A largely helical surface that mixes hydrocarbon with polar groups poses a problem of desolvation: a binder has to cover the nonpolar patches while giving the amides and charges it buries something in return for the water they lose. The target here, a DUF721 domain-containing protein from Saprospiraceae, offers such a surface to an antibody Fv. Every structure described below is modelled, and every effect reflects a computed assessment of the interface, not a measurement.

Target sequence: MKRNNDQPISEVLKAFSEQTAFKDKLAMKKIETVWLQLYSSLVKDHTTKIYVKQNKVSIYINSSVLKKELLLNKNKILDQMNANLKEFVIEELEFR

Starting heavy and light variable domains: VH: EVQLVESGGGLVQPGGSLRLSCAASGFTISDYQMDWVRQAPGKGLEWVADVIIFLSITIYNQRFKGRFTLSVDRSKNTLYLQMNSLRAEDTAVYYCARPGDGRPYIEYWGQGTLVTVSS VL: DIQMTQSPSSLSASVGDRVTITCKASQDIDDSLAWYQQKPGKAPKLLIYSADSLQTGVPSRFSGSGSGTDFTLTISSLQPEDFATYYCQQYLGRPLTFGQGTKVEIK

Structure prediction before any mutation:
């Protein structure tokens, strides 16, 4: 509630959306770095897209064999990635 | 307590083969990445290979061009380095190593095992 | 491959001296750099990770700085137990690569 702010509700929502998009871009760069550090360029070479929206991260994998291994270990990967991200927490990780 | 104990080093002729072992204790290797790093006498450190065991991903330093192979025996909690077509320049102390929990950098090292390749 | 070049290759110093060792990466590695100490006949020991973060149990006289391509390990007041060889190592990608080492000797 904006009881101490004379901005219209639409202006506050736009400012929040722009800040959120900027934070998602910064998080995506750090997530790519941690992905490479932990799981090597071989795994990254099969990664076609990393999508970040707030605390949800989607990693697109172009190898069905690799995707199966990643899915079997999703919770471990989530924990390891979060251990190396200081200012961001992944709450939901998917492999598409 | 994390412990890594290498064995299997020794004297071998050029062109020969040798298998190094790394017995791990204090953790289950199938949950981790494991590395081999070598050091020629009086020289620096050189990364050989690693394996992310829980993903079944093995990466080799291409300098060794398929002469070295990693394998894992989960039941013995042991990592192996099979070295074939050995050359004099492969003479080194070979260290088994592991990153810290969830970290990309090595924290734990064994004491090493010496491989000498000589006529 | 990312090459790591250390300078100097060796140095002589006295107890109490400030020692500075540099490491240069052949490409931008952000802060993906570790420093190791190795004493003769022993395995390496991790000192610094993420370029400037001190590993648990390492004395505060050790510090690291830098990002991108240029990195520095500093020992603020050299102690007798610090005479060793120091290695930088990048961990941004495979192959993992080390600098050639810097031997710190008693003057």
């Amino acid at each position: 509630m904006k009881r101490n702010n004379d901005q219209p509700i639409s202006e506050v929502l736009k400012a929040f959306s722009e800040q959120t998009a900027f934070k998602d871009k910064l998080a995506m760069k750090k997530i790519e770095t941690v992905w490479l550090q932990l799981y090597s360029s071989l795994v990254k070479d099969h990664t076609t897209k990393i999508y970040v929206k707030q605390n949800k991260v989607s990693i697109y994998i172009n190898s069905s064999v690799l995707k199966k291994e990643l899915l079997l270990n999703k919770n471990k990967i989530l924990d390891q990635m979060n251990a190396n991200l200081k200012e961001f927490v992944i709450e939901e990780l998917e492999f598409r | 307590e994390v412990q890594l104990v290498e064995s299997g080093g020794g004297l071998v002729q050029p062109g020969g083969s040798l298998r190094l072992s790394c017995a791990a204790s204090g953790f289950t290797i199938s949950d981790y990445q494991m590395d081999w790093v070598r050091q020629a006498p009086g020289k620096g450190l050189e990364w050989v290979a690693d394996v992310i065991i829980f993903l079944s991903i093995t990466i080799y330093n291409q300098r060794f061009k398929g002469r070295f192979t990693l394998s894992v025996d989960r039941s013995k909690n042991t990592l192996y380095l099979q070295m074939n077509s050995l050359r004099a320049e492969d003479t080194a102390v070979y260290y088994c190593a592991r990153p810290g929990d969830g970290r990309p950098y090595i924290e734990y090292w064994g004491q090493g095992t010496l491989v000498t390749v000589s006529s | 491959d990312i090459q790591m070049t250390q300078s100097p290759s060796s140095l002589s110093a006295s107890v109490g001296d400030r020692v500075t060792i540099t490491c240069k990466a052949s490409q931008d590695i952000d802060d993906s750099l570790a420093w190791y100490q190795q004493k003769p006949g022993k395995a390496p020991k991790l000192l610094i990770y993420s370029a400037d973060s001190l590993q648990t149990g390492v004395p505060s006289r050790f510090s690291g700085s830098g990002s991108g391509t240029d990195f520095t390990l500093t020992i603020s007041s050299l102690q007798p137990e610090d005479f060793a060889t120091y290695y930088c190592q990048q961990y941004l990608g495979r192959p993992l690569t080390f600098g050639q080492g810097t031997k710190v000797e008693i003057k």

Numbering runs sequentially along each chain. Binder residues are marked heavy or light, and unmarked residues belong to the target. At the outset, heavy CDR-H2 lies against Y39 and the helix bearing E69, L70, N73 and K76. CDR-H3 reaches Q37, L38, A83 and N84, while the light chain meets L36, Q37 and S40. Each mutant is built from, and compared with, the working design, meaning the best one so far.

The first mutant carries heavy G102L, in CDR-H3, where the glycine makes a backbone hydrogen bond to N84. It is predicted to bind more tightly and becomes the working design. Leucine keeps that bond and adds contact with D79, Q80 and A83, probably covering a stretch of helix that glycine leaves bare.

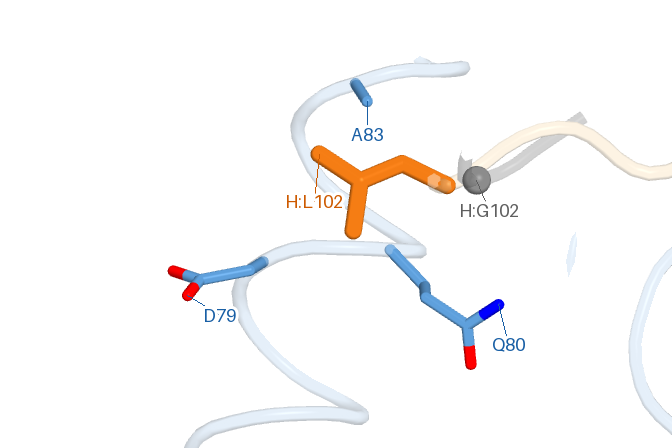
Heavy G102L beside target D79, Q80 and A83, with the old side chain in gray, the new one in orange and target residues in blue. Dashes in these pictures mark polar contacts in a single prediction; the text goes by what most predictions agree on, which may be fewer bonds.

Heavy F54T is paired with light Y91H. The phenylalanine, in CDR-H2, rests against Y39, N73 and K76 and makes a backbone hydrogen bond to N73; the tyrosine, in CDR-L3, lies against Q37. Predicted binding is weaker, and neither substitution is kept. Threonine only grazes the target, while histidine hydrogen-bonds to the Q37 backbone. Lost aromatic packing is a plausible cost, apparently not repaid by new light-chain contacts with T33 and K86, but the two substitutions cannot be separated.

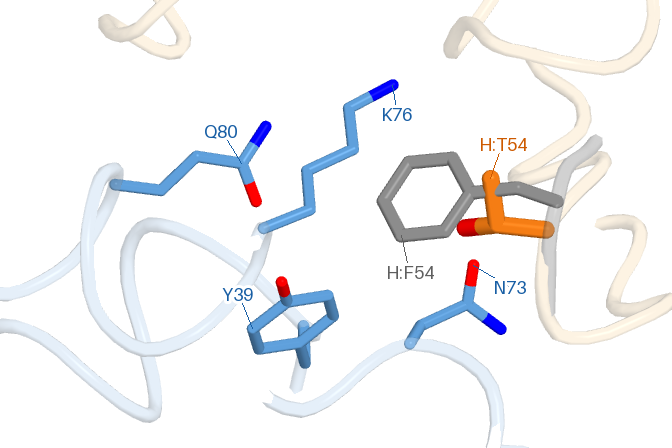
Heavy F54T with target Y39, N73, K76 and Q80.

Heavy R103S and light L92D together replace a CDR-H3 arginine that hydrogen-bonds to the A83 backbone and a CDR-L3 leucine that touches L36. This mutant is predicted to bind much more weakly and is set aside. The model finds no reliable placement for it, so its contacts cannot be read. Shortening the arginine or putting a charge beside L36 could each be responsible.

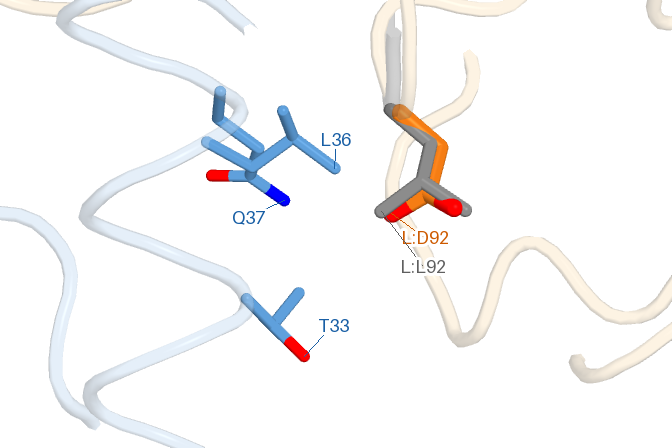
Light L92D, overlaid on the earlier design's pose, with target T33, L36 and Q37.

In CDR-L1, light S32T adds a methyl group to a serine that both touches and hydrogen-bonds to Q37. The mutant is predicted to bind more weakly, so serine stays. Threonine retains the contact but loses the hydrogen bond, perhaps because its branch turns the hydroxyl away from the glutamine.

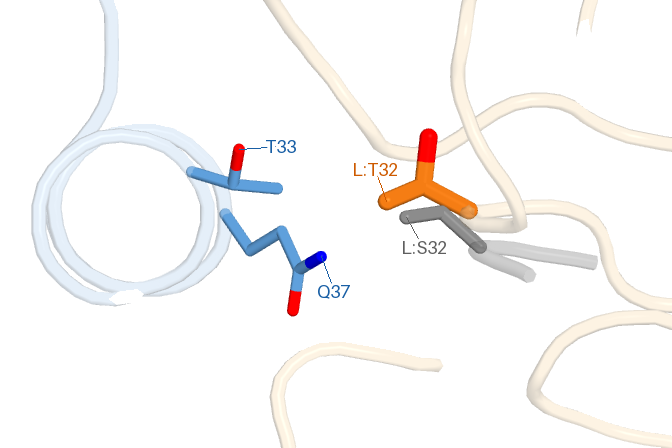
Light S32T with target T33 and Q37.

Heavy L102Q puts an amide in place of the leucine that covers D79, Q80 and A83 and bonds through its backbone to N84. Predicted binding is essentially unchanged, and the working design keeps leucine. Glutamine still contacts Q80 and A83 and preserves the backbone bond, which suggests that reach matters more here than strict hydrophobicity.

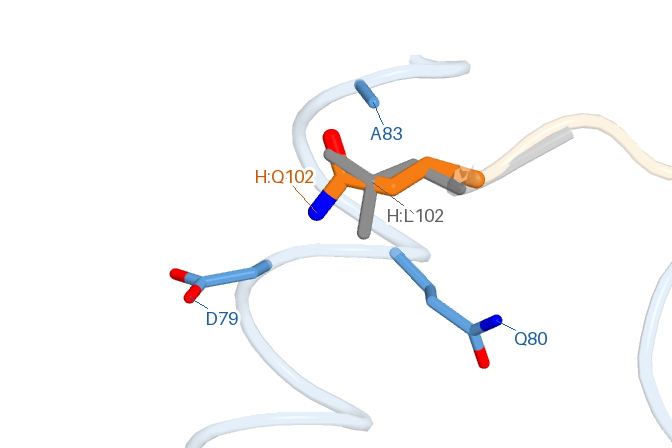
Heavy L102Q with target D79, Q80 and A83.

Light S50G removes a CDR-L2 side chain that only brushes K86. The mutant is predicted to bind about as tightly as before and is not carried forward. Glycine has no consistent contact with the target, and the contacts of heavy I59 with L42 and of light D31 with K30 also lapse. None of these appears to contribute much.

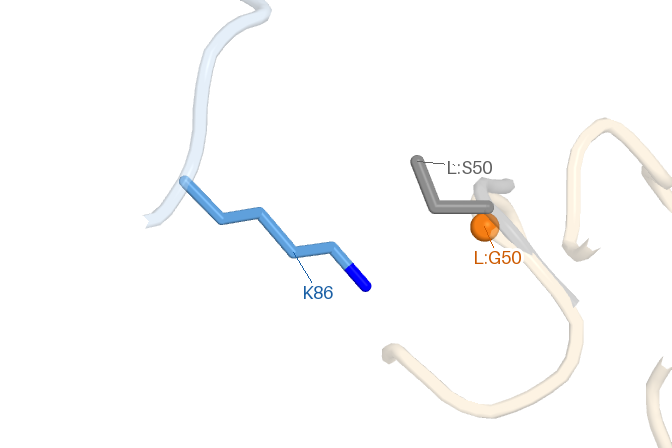
Light S50G with target K86.

Light D31T neutralizes a CDR-L1 aspartate that forms salt bridges with K30 and K86. The result is predicted to bind more tightly and takes over as the working design. Threonine makes no persistent contact, so the contacts do not explain the gain. Exposed salt bridges often yield little once desolvation is paid for, which may be why these can be spared.

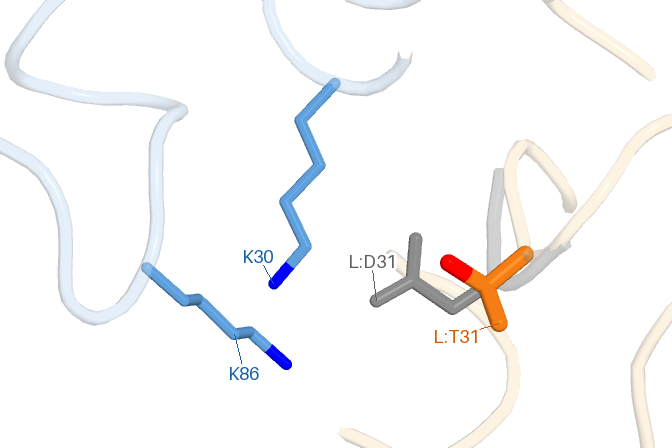
Light D31T with target K30 and K86.

Heavy L55N alters the CDR-H2 leucine that sits among Y39, E69, L70 and N73. Predicted binding becomes much weaker, and leucine is retained. Asparagine fails to engage the target, and the loop settles differently: heavy I53 now meets Y39 and N73, while the backbone bonds from heavy D31 to K76 and heavy F54 to N73 disappear. A nonpolar side chain here probably helps seat the whole loop.

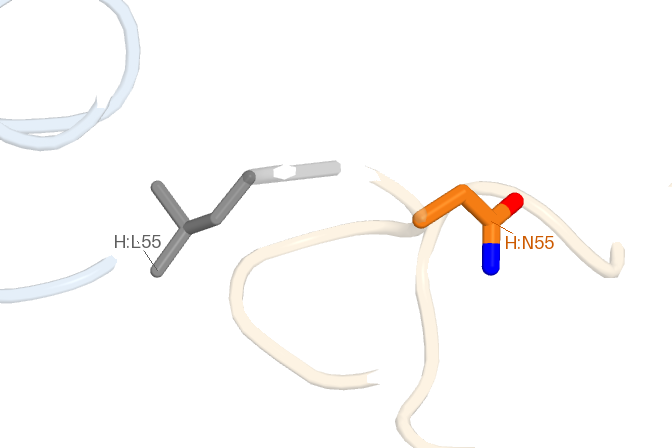
Heavy L55N, with the old binder overlaid on the new pose and no target residue near enough to draw.

Heavy F54W is combined with light G93I. In the working design, the phenylalanine contacts N73 and K76 and bonds through its backbone to N73, whereas the CDR-L3 glycine has no regular partner. This mutant is predicted to bind more tightly, and both substitutions are carried forward. Tryptophan keeps the backbone bond and spans Y39, N73, K76 and I77, and isoleucine reaches L36. Hydrogen bonds also appear from light T31 to K86 and from light Y91 and R94 to Q37, although heavy L55 leaves E69 and L70. Greater nonpolar burial is a likely reason, but neither substitution can be credited alone.

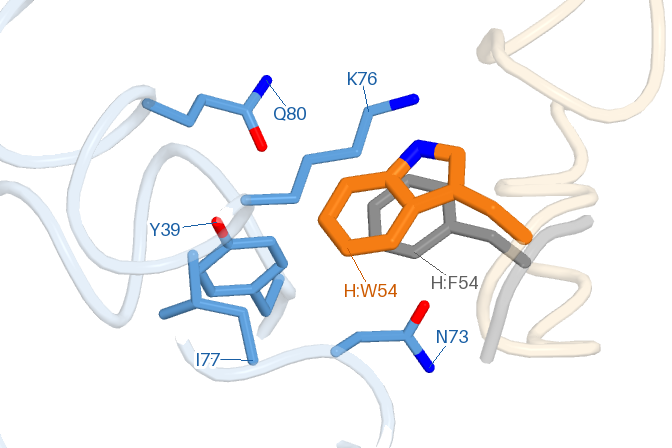
Heavy F54W with target Y39, N73, K76, I77 and Q80.

Light R94F exchanges a CDR-L3 arginine that lies against S40 and hydrogen-bonds to the backbone of Q37 and L38. The mutant is predicted to bind far more weakly and is dropped. No dependable bound arrangement emerges. The arginine probably satisfies backbone carbonyls near the end of the helix, a task for which a phenyl ring has no donors.

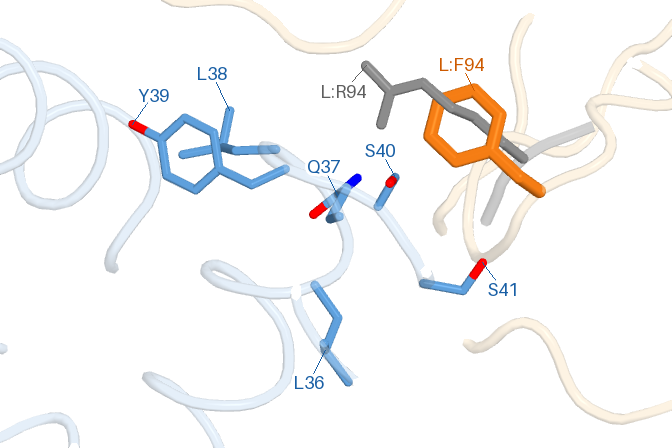
Light R94F with the target segment from L36 to S41.

Heavy I52L and heavy I59Q change CDR-H2 isoleucines that touch Y39 and S40, respectively. Together they are predicted to bind more weakly, and the isoleucines remain. Leucine still meets Y39, and glutamine gains a hydrogen bond to S40. However, heavy L55 moves from N73 toward E69 and L70, and the bonds from light T31 to K86 and light Y91 to Q37 are lost. A shift in fit, caused by either substitution, may outweigh the new bond.

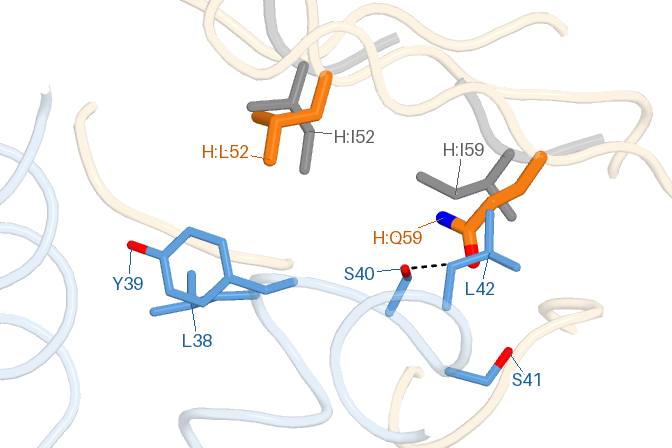
Heavy I52L and I59Q with the target segment from L38 to L42.

Heavy W54H installs a smaller, more polar ring where tryptophan spans Y39, N73, K76 and I77. Much weaker binding is predicted, and tryptophan stays. Histidine preserves the backbone bond to N73, but its ring lies only against K76. As the sole substitution, it indicates that the broad indole surface matters and that the backbone bond is not enough.

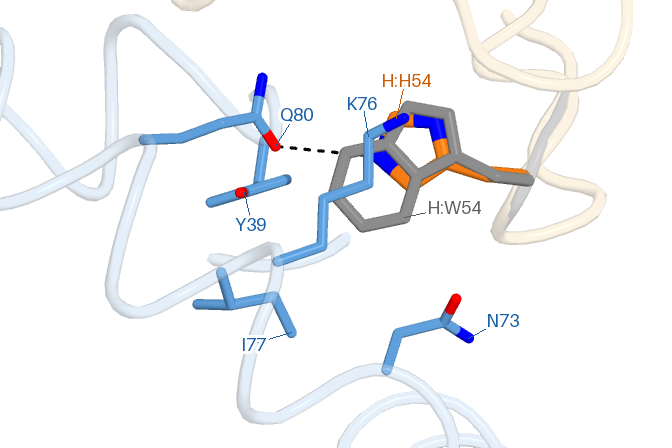
Heavy W54H with target Y39, N73, K76, I77 and Q80.

Heavy W54T replaces the same tryptophan, accompanied by light T31D, which restores aspartate where threonine now hydrogen-bonds to K86. The pair is predicted to bind much more weakly and is not adopted. Heavy T54 keeps only the K76 contact and the backbone bond to N73, while light D31 forms a salt bridge with K30. Both substitutions may contribute, since the first strips away packing and the second reverses an earlier favorable change.

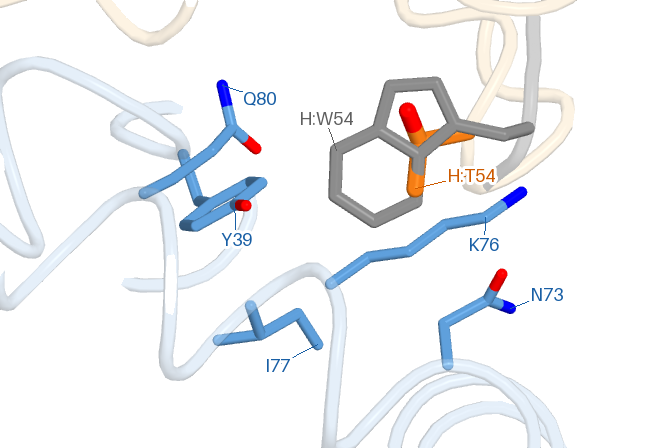
Heavy W54T with target Y39, N73, K76, I77 and Q80.

Heavy L55F enlarges the leucine that now contacts Y39 and N73. Predicted binding weakens, leaving the working design as it is. Phenylalanine touches a wider area, taking in Y39, V43, L66, E69 and L70, but it leaves N73, and the bonds from light T31 to K86 and light Y91 to Q37 vanish. The ring may find room only by displacing the binder, so that broader local contact costs fit elsewhere.

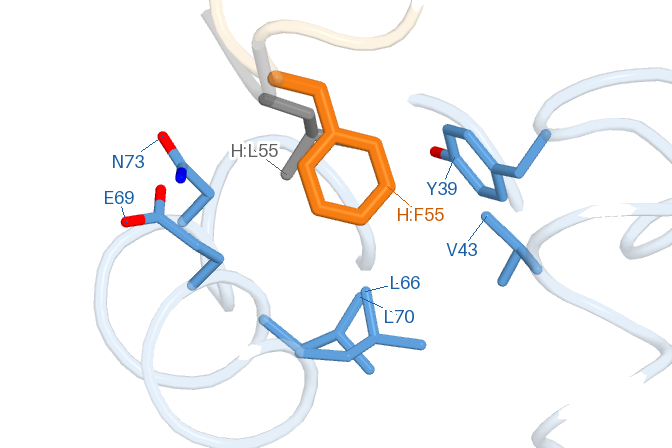
Heavy L55F with target Y39, V43, L66, E69, L70 and N73.

Heavy L55A trims that leucine beside Y39 and N73, while heavy L102Y enlarges the one over D79, Q80 and A83. This mutant is predicted to bind far more weakly and is discarded. Alanine makes only a glancing contact with E69, whereas tyrosine reproduces the contacts of heavy L102, including the backbone bond to N84. The space left at heavy position 55 is the likelier cause, in keeping with the asparagine mutant, though the tyrosine is not tested alone.

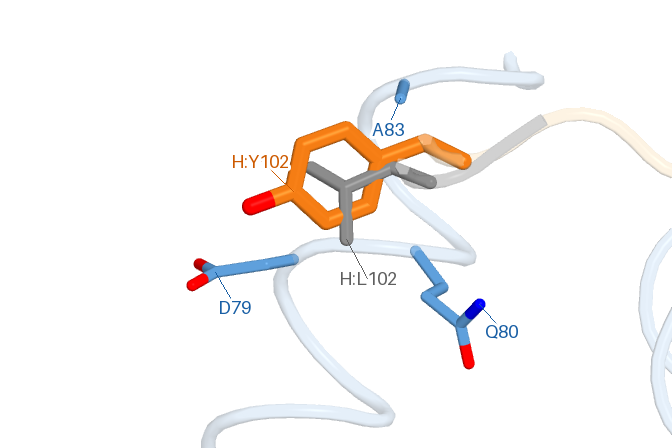
Heavy L102Y with target D79, Q80 and A83.

Heavy W54L is joined by light L92Y. The tryptophan covers Y39, N73, K76 and I77, while the light-chain leucine by now only skims T33 and Q37. The prediction is for much weaker binding, and neither is retained. Tyrosine gains contact with T33, but heavy L54 reaches only N73 and K76 and loses the backbone bond. Hydrophobicity alone seems unable to replace the indole, although the tyrosine may share in the loss.

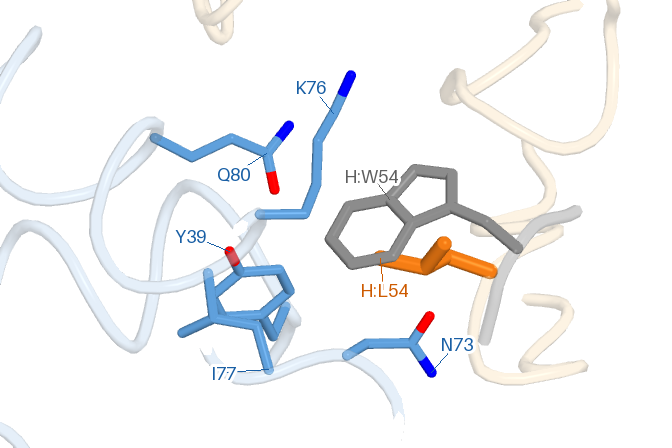
Heavy W54L with target Y39, N73, K76, I77 and Q80.

Heavy W54E offers a carboxylate where the tryptophan lies along K76 and touches Y39, N73 and I77. It is predicted to bind far more weakly and is not kept. The model cannot settle on a complex, so there is no evidence of a salt bridge to K76. Glutamate would presumably give up the ring's packing and be costly to bury beside Y39 and I77.

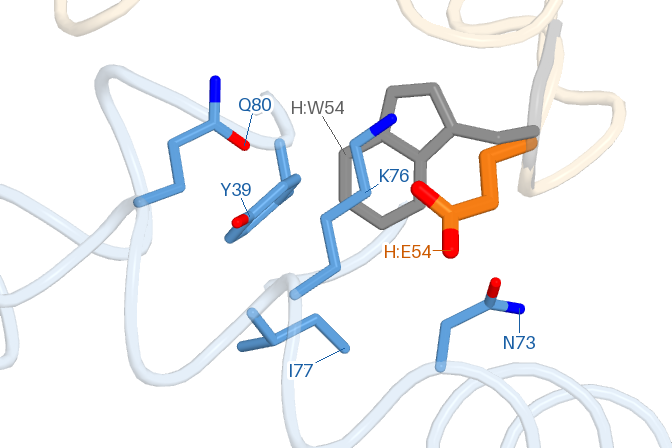
Heavy W54E, overlaid on the earlier design's pose, with target Y39, N73, K76, I77 and Q80.

Light R94M puts a long, uncharged side chain in place of the arginine that touches S40 and bonds to the Q37 and L38 backbone. Predicted binding is much weaker, so arginine remains. Methionine scarcely reaches S40 and makes neither hydrogen bond, and light I93 loses L36. Taken with the phenylalanine mutant, this points to the guanidinium group, more than length or bulk, as the important feature.

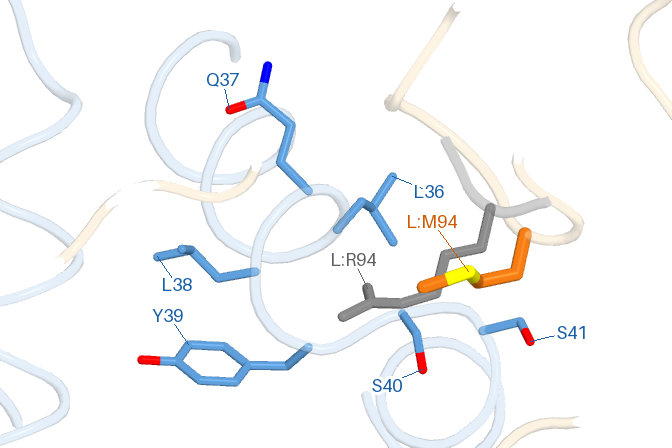
Light R94M with the target segment from L36 to S41.

The best design overall carries heavy F54W, heavy G102L, light D31T and light G93I. It is predicted to bind far more tightly than the starting Fv, and its interface is modelled with confidence.

Final sequences: VH: EVQLVESGGGLVQPGGSLRLSCAASGFTISDYQMDWVRQAPGKGLEWVADVIIWLSITIYNQRFKGRFTLSVDRSKNTLYLQMNSLRAEDTAVYYCARPGDLRPYIEYWGQGTLVTVSS VL: DIQMTQSPSSLSASVGDRVTITCKASQDIDTSLAWYQQKPGKAPKLLIYSADSLQTGVPSRFSGSGSGTDFTLTISSLQPEDFATYYCQQYLIRPLTFGQGTKVEIK

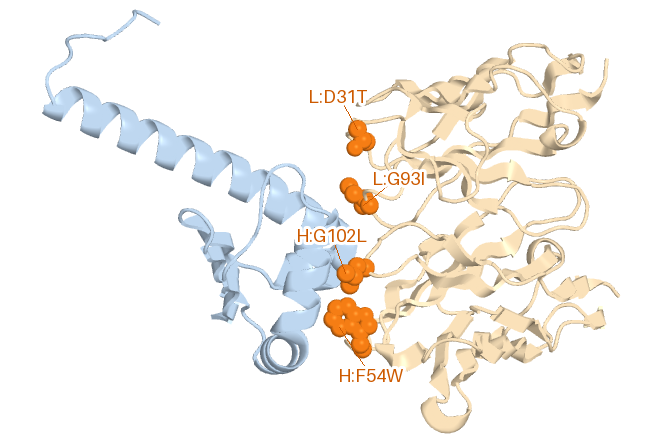
The whole final complex, with the target in pale blue, the binder in pale orange and side chains that differ from the start as orange spheres.

Against this target, the predictions favor a large aromatic side chain at heavy 54, with tryptophan spanning Y39, N73, K76 and I77, next to a medium-sized aliphatic one at heavy 55. Every mutant that shrinks heavy 54 fares worse, as do those that make heavy 55 polar, small or aromatic. Heavy 102 benefits from a side chain long enough to cover Q80 and A83, and leucine and glutamine serve about equally. On the light chain, the predictions favor arginine at 94 to bond with the Q37 and L38 backbone, serine at 32 to bond with Q37, and threonine over aspartate at 31, despite the nearby lysines. Light I93 against L36, heavy I52 and I59, and heavy R103 are reasonable to keep, though their support comes only from paired substitutions. The changes to avoid are those that trade the CDR-H2 packing for polarity, replace the light R94 hydrogen bonds with nonpolar bulk, or gain local contact at the expense of the fit across both chains.